# Side-chain replacements in a minibinder against a LuxR-type regulator

A phenylalanine on one helix of the target lies against both helices of a 92-residue minibinder, in a site that also includes neighboring loops. The target is a LuxR C-terminal-related transcriptional regulator from Betaproteobacteria, possibly a single domain of it.

Target sequence: MATRLATLSDREREVLDRILEGKPTRQIADELRISVKTVEFHRARIREKLAVASLAQLFRLFIPAVSDA

Starting binder: SEEIRQEIREIENDIAWLEENLVELRELREEVKRLIRRVIRAGPSARNRRILAELRFQLWLIQLTIRRFVKNVPQQKVLLAQKKAELAAAEA

Here is the predicted structure of the unmutated complex.
């Protein structure tokens, strides 16, 4: 998981952080001083690089395996 | 008025995204709670204490995210209603 996060650009990380806070697209665009279209572009790149379709899938990557002990 | 319509679509997309993720996050929250109970049932050990600490941290993060999303949904719904009223006024 840490390896996948390392593939994100600085801008993609800034967008991801705000996504995790539940901020709407326009608020992210305003805070980063970029267009809504650019935010949506970064969201698509984040999904591609992390190979996840949702935040739940992202969180699941950090959940430790339990069954073996 | 096309600009207002685009803003409406963007807000609608954000609401849908928040609500869809809330469903999945709540399901994941319950899954993590079940995992915590399994580790507790397995009994204390150094390994199980580490696993339990990590599961509790992940549960806390999931719950925090749910609270943030729950807070943001009604804010977006108010904004949506305001933008729909703005569109109606512009096209009257």
């Amino acid at each position: 998981m840490a390896t996948r996060l390392a593939t994100l650009s600085d801008r993609e990380r800034e967008v991801l952080d705000r996504i995790l806070e539940g901020k709407p697209t326009r608020q992210i665009a305003d805070e980063l001083r970029i267009s809504v279209k650019t935010v949506e572009f970064h969201r698509a790149r984040i999904r591609e690089k992390l190979a996840v379709a949702s935040l739940a899938q992202l969180f699941r990557l950090f959940i430790p395996a339990v069954s073996d002990a | 008025s096309e600009e207002i319509r685009q803003e409406i679509r963007e807000i609608e997309n954000d609401i849908a995204w928040l609500e869809e993720n809330l469903v999945e996050l709540r399901e994941l929250r319950e899954e993590v709670k079940r995992l915590i109970r399994r580790v507790i049932r397995a009994g204390p050990s150094a390994r199980n204490r580490r696993i339990l600490a990590e599961l509790r941290f992940q549960l806390w993060l999931i719950q925090l995210t749910i609270r943030r999303f729950v807070k943001n949904v009604p804010q977006q719904k108010v904004l949506l209603a305001q933008k729909k009223a703005e569109l109606a006024a512009a096209e009257a």

All structures and outcomes here are computed rather than measured, so every statement about binding is a prediction. Each variant carries replacements in the binder and is compared with the incumbent, the best design up to that point.

## 1. Thr65Trp

Thr65Trp, on helix 2, is predicted to bind far worse. Threonine rests against target Phe59; tryptophan also reaches Phe62 and Ile63. However, binder Leu28 and Val32 lose target Ile63, and binder Leu25 loses target Ala56, suggesting that the bulky ring crowds out helix 1.

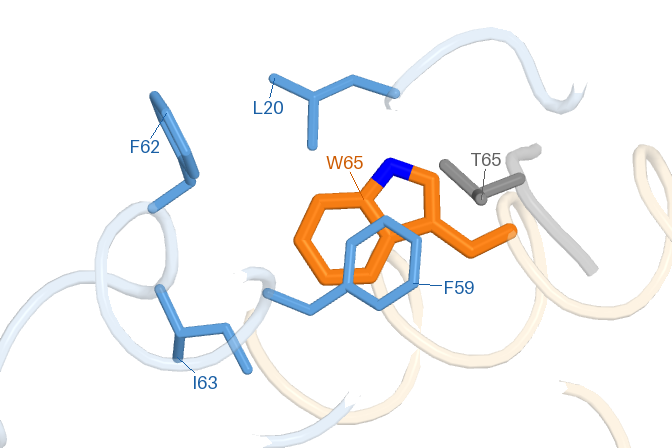
Thr65Trp beside target Phe59, Phe62 and Ile63, with the old side chain gray, the new one orange and the target blue. Only one of the repeated predictions is pictured each time, with dashes for its possible hydrogen bonds; the text goes by what most predictions agree on, which may be fewer bonds.

## 2. Arg68Glu

With Arg68Glu on helix 2, the model makes binding less likely. Arginine lies against target Glu21, which glutamate only grazes, plausibly because like charges repel. Binder Glu7 also loses its salt bridge to target Arg26.

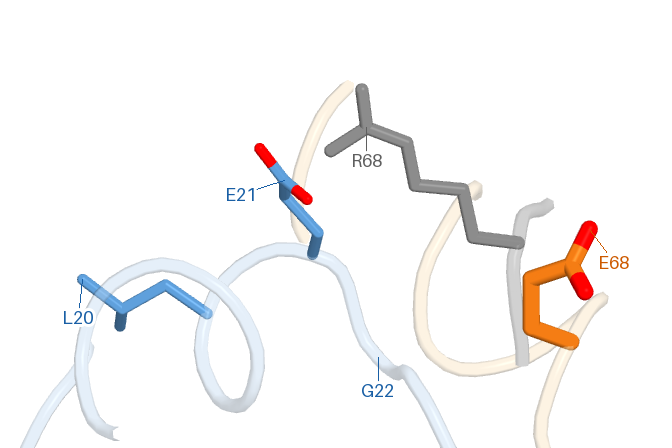
Arg68Glu with target Leu20, Glu21 and Gly22.

## 3. Gln76Thr

Gln76Thr, on helix 2, is predicted to bind better and becomes the incumbent. The shorter threonine largely gives up glutamine's contact with target Pro24. Binder Asn72 now packs against target Gly22, and binder Arg38 hydrogen-bonds to the target's Ser67 backbone, so the benefit may be indirect.

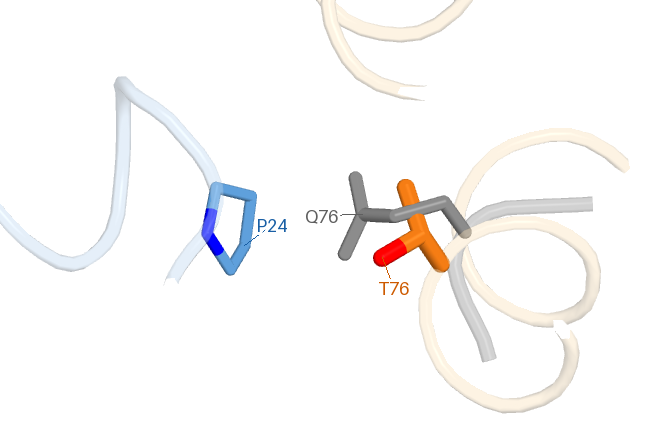
Gln76Thr with target Pro24.

## 4. Ile51Thr

Predicted binding is essentially unchanged by Ile51Thr on helix 2, and the incumbent stays. Both side chains merely brush target Pro64, Ala65 and Val66, which may explain why a polar group is tolerated.

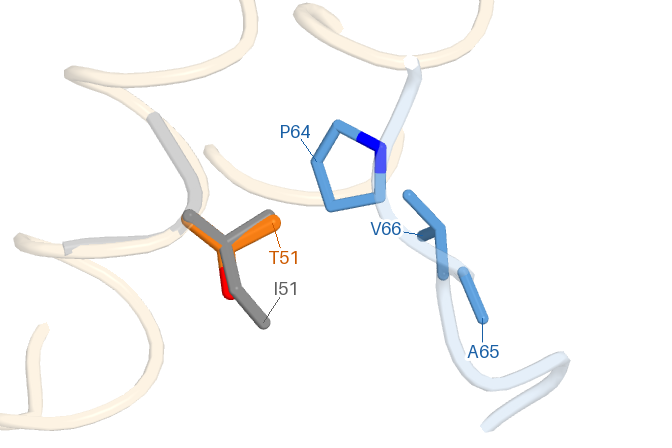
Ile51Thr with target Pro64, Ala65 and Val66.

## 5. Arg26Gln, Phe69Tyr and Gln75Arg

Together, Arg26Gln, Phe69Tyr and Gln75Arg make binding more likely by the model, and all three are carried forward. On helix 2, tyrosine keeps phenylalanine's packing against target Gly22 and Leu55 and adds a hydrogen bond to the target's Ile19 backbone. Binder positions 26 and 75 make no lasting target contact before or after. The new hydroxyl is a plausible cause, but it is not tested alone.

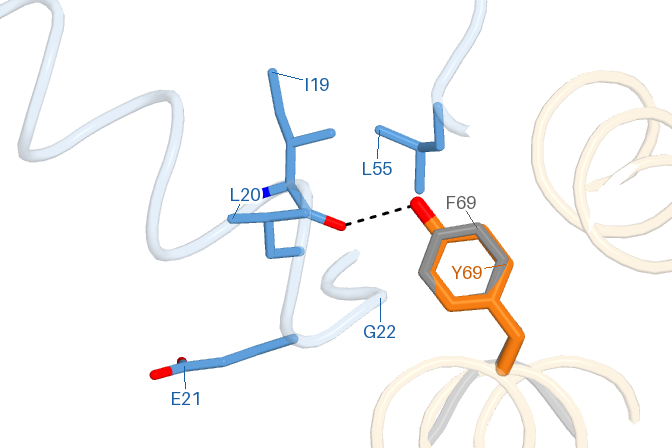
Phe69Tyr with target Ile19, Glu21, Gly22 and Leu55.

## 6. Glu10Lys, Leu28Trp and Arg38Val

Combining Glu10Lys, Leu28Trp and Arg38Val on helix 1 gives a variant predicted to bind far worse. The model cannot place it reliably, so its contacts are unknown. In the incumbent, binder Glu10 and Arg38 form salt bridges with target Arg26 and Asp68, respectively, and binder Leu28 meets target Ala56, Arg60 and Ile63. Charge reversal and added bulk are both possible causes.

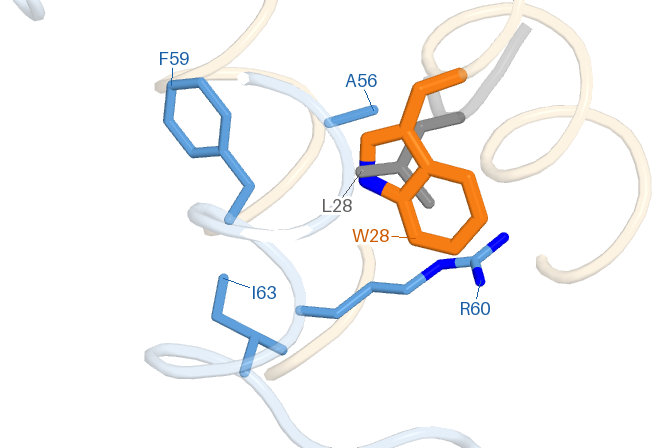
Leu28Trp with target Ala56, Phe59, Arg60 and Ile63.

## 7. Leu28Asp, Arg38Trp and Asn72Leu

The variant carrying Leu28Asp, Arg38Trp and Asn72Leu is much less likely to bind, by the model, and also lacks a dependable docked structure. Aspartate puts a charge where leucine made nonpolar contacts. On helix 2, leucine cannot reproduce asparagine's side-chain hydrogen bonding near the target's Glu21 backbone. The individual effects cannot be separated.

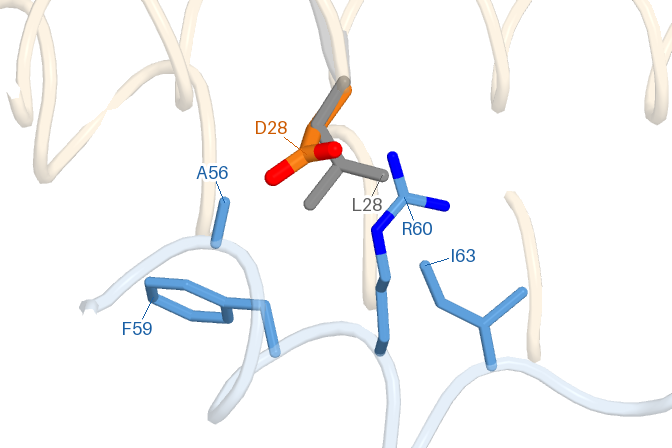
Leu28Asp overlaid on the earlier design's pose, with target Ala56, Phe59, Arg60 and Ile63.

## 8. Asn21Leu

Asn21Leu, on helix 1, is predicted to bind much worse. Asparagine lies against target Leu55 and hydrogen-bonds to its backbone. Leucine touches target Ala56 instead, and neighboring contacts shift. The polar amide probably helps hold the helix in register.

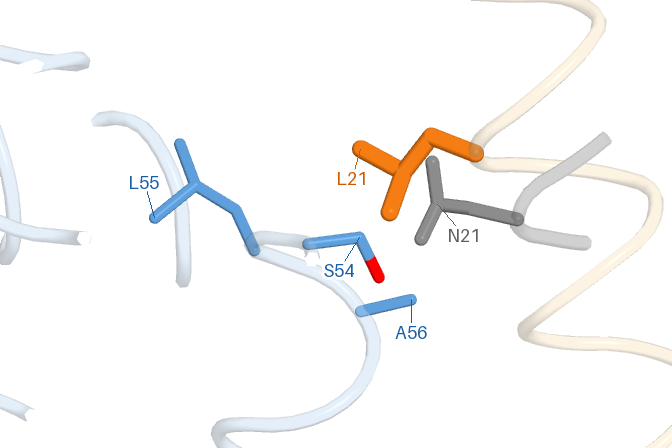
Asn21Leu with target Ser54, Leu55 and Ala56.

## 9. Arg38Leu, Ile62Leu and Tyr69His

Modeled binding is far worse with Arg38Leu, Ile62Leu and Tyr69His. Binder position 38 loses its polar bonds to target Val66 and Asp68, while position 62, on helix 2, still meets target Phe59. Histidine keeps target Gly22 but loses Leu55 and the Ile19 hydrogen bond. Binder Asn21 also loses its bond to the target backbone, so several losses may contribute.

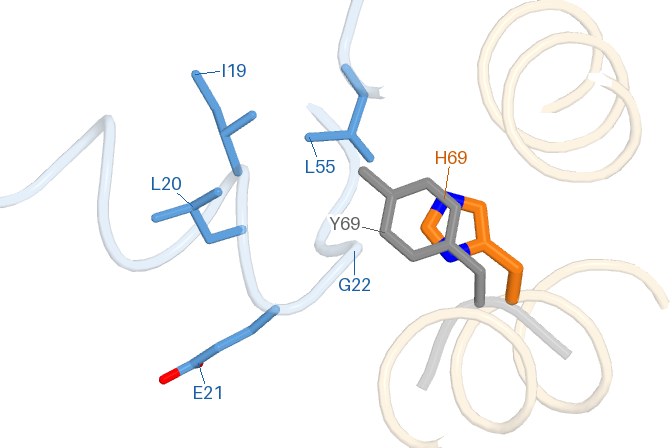
Tyr69His with target Ile19, Gly22 and Leu55.

## 10. Arg38Phe

Arg38Phe, on helix 1, is about as likely to bind by the model and is not adopted. Phenylalanine gives up the salt bridge to target Asp68 and the backbone bond to target Val66, but still packs against that valine, now joined by binder Ile51. Nonpolar contact appears sufficient here.

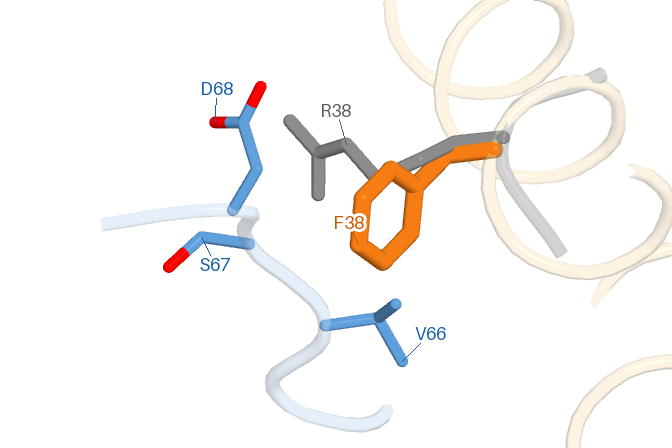
Arg38Phe with target Val66, Ser67 and Asp68.

## 11. Leu18Phe, Leu61Ile and Tyr69Ser

Leu18Phe, Leu61Ile and Tyr69Ser together are predicted to bind far worse. Binder position 18, on helix 1, moves from target Gly22 to Pro24, and position 61, on helix 2, settles against target Phe59. Serine keeps none of tyrosine's contacts, and binder Glu10 loses its salt bridge. Removing the ring may unseat this region, though that replacement is not isolated.

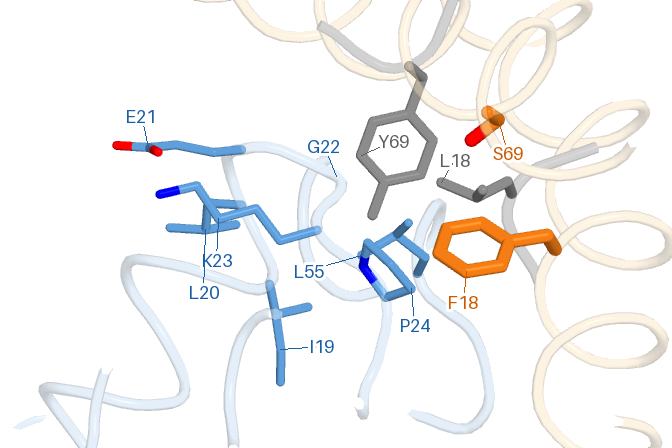
Tyr69Ser and Leu18Phe with target Ile19, Gly22, Pro24 and Leu55.

## 12. Trp17Asp

Trp17Asp, on helix 1, leaves predicted binding about level and is not kept. Tryptophan's packing against target Ile19 and Leu55 disappears, aspartate sits near the like-charged target Glu40, and binder Asn21 loses its backbone bond. New contacts from binder Glu10, Ile11 and Asp14 to target Arg26 may compensate, but the contacts do not fully explain this tolerance.

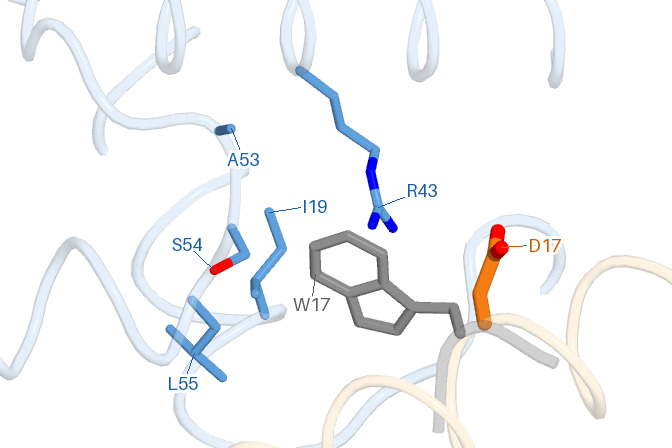
Trp17Asp with target Ile19, Arg43 and Leu55.

## 13. Glu7Ala, Leu28Phe and Ile62Leu

With Glu7Ala, Leu28Phe and Ile62Leu, the model finds binding much less likely. Binder position 7, on helix 1, loses only a glancing contact with target Arg26. Position 28 trades target Ala56 for Phe59, which position 62 still touches. These modest shifts do not account for so large a drop.

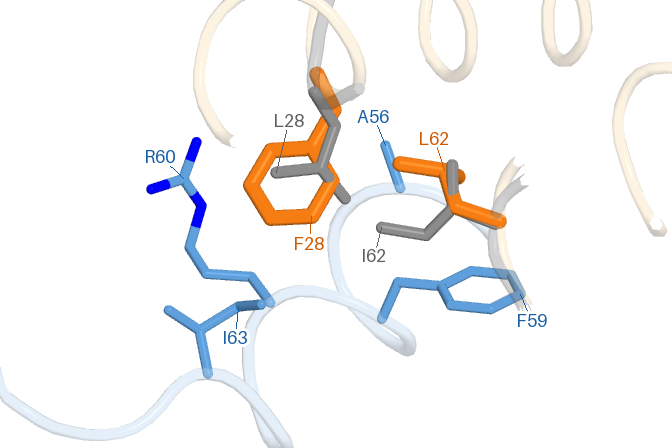
Leu28Phe and Ile62Leu with target Ala56, Phe59, Arg60 and Ile63.

## 14. Leu28Phe

Leu28Phe alone is predicted to bind about as well as the incumbent, which stays. The ring again meets target Phe59, Arg60 and Ile63, and that isoleucine exchanges binder Val32 for binder Leu55 and Gln58. The previous drop therefore appears to require Glu7Ala, Ile62Leu or both, perhaps in combination with the ring.

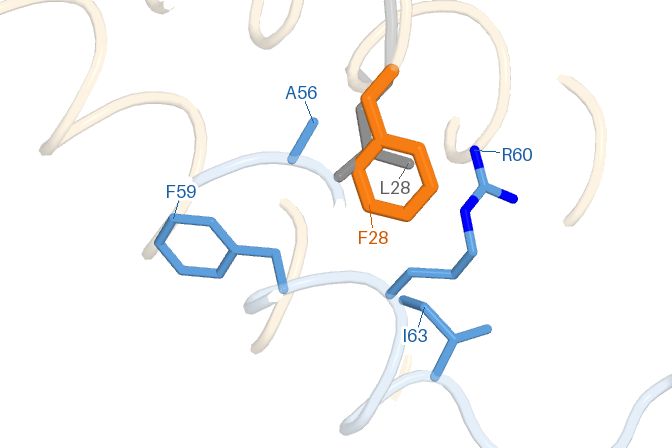
Leu28Phe with target Ala56, Phe59, Arg60 and Ile63.

## 15. Arg38Gln, Val39Ile and Ile62Thr

Arg38Gln, Val39Ile and Ile62Thr yield a variant predicted to bind worse. Both helix 1 positions keep touching target Val66, although position 38 loses its polar bonds. Threonine hardly reaches target Phe59. Since Arg38Phe loses the same bonds without penalty, poorer packing at binder position 62 is a reasonable suspect.

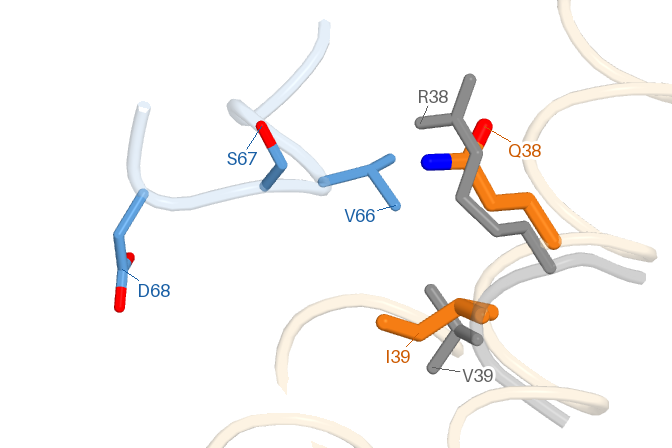
Arg38Gln and Val39Ile with target Val66, Ser67 and Asp68.

## 16. Leu35Ile

Leu35Ile, on helix 1, makes no clear difference to predicted binding and is not adopted. Both isomers rest against target Val66, suggesting that either nonpolar shape serves.

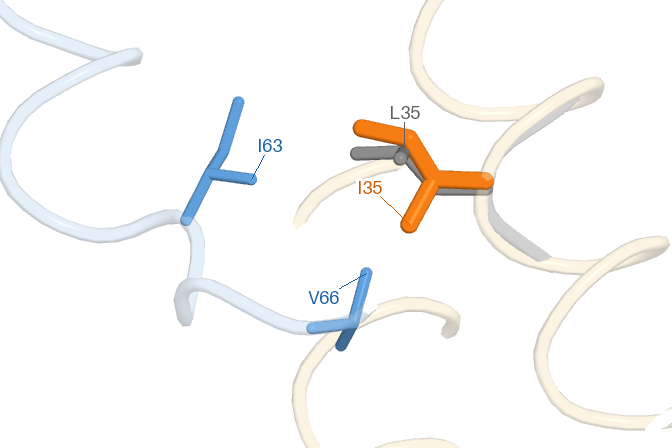
Leu35Ile with target Ile63 and Val66.

## 17. Leu18Tyr, Leu25Ile and Leu61Phe

The model rates the combination of Leu18Tyr, Leu25Ile and Leu61Phe less likely to bind. Tyrosine adds a hydrogen bond to the target's Gly22 backbone, and phenylalanine packs against target Leu20 and Phe59. However, binder position 25, on helix 1, loses target Leu55, and binder Asn72 loses target Gly22. The added contacts apparently fail to offset the disturbance.

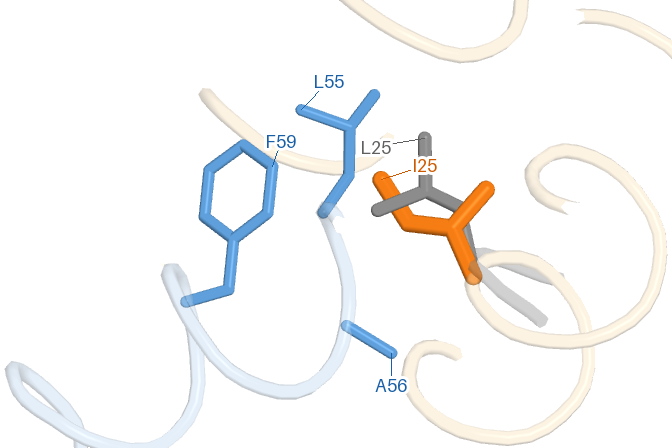
Leu25Ile with target Leu55, Ala56 and Phe59.

## What the predictions favor

The best design is variant 5, carrying Arg26Gln, Phe69Tyr, Gln75Arg and Gln76Thr. It is predicted to bind far better than the starting design, with a confidently modeled interface.

Final binder: SEEIRQEIREIENDIAWLEENLVELQELREEVKRLIRRVIRAGPSARNRRILAELRFQLWLIQLTIRRYVKNVPRTKVLLAQKKAELAAAEA

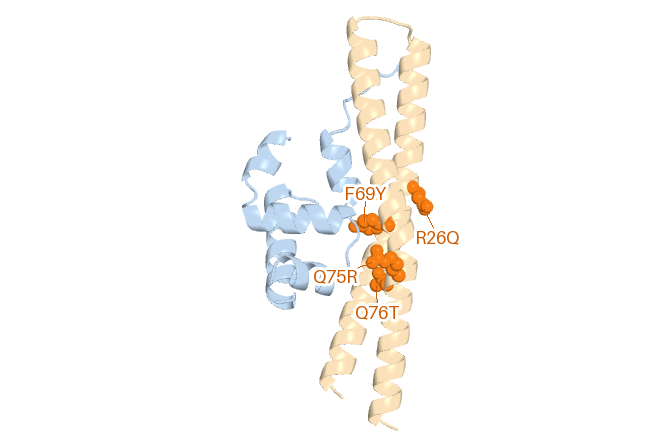
The final complex, with the target pale blue, the binder pale orange and side chains that differ from the start as orange spheres.

The predictions favor closely fitting, mostly nonpolar side chains against target Leu55, Phe59 and Ile63, supplied by binder Leu25, Leu28, Val32, Ile62 and Thr65. Position 28 also accepts phenylalanine, whereas every variant altering position 62 fares worse, though always alongside other replacements. Target Val66 suits nonpolar packing from binder positions 35, 38 and 39.

Among polar contacts, the model favors binder Asn21 at the target's Leu55 backbone and binder Arg68 beside target Glu21. The best design also pairs binder Tyr69 with the target's Ile19 backbone and binder Glu10 with target Arg26, though neither position is tested alone. Binder Trp17 and the charge of binder Arg38 appear individually dispensable.

The predictions argue against tryptophan at binder position 65, leucine at 21 and glutamate at 68. Less directly, they disfavor shrinking the ring at 69 and placing tryptophan or aspartate at 28.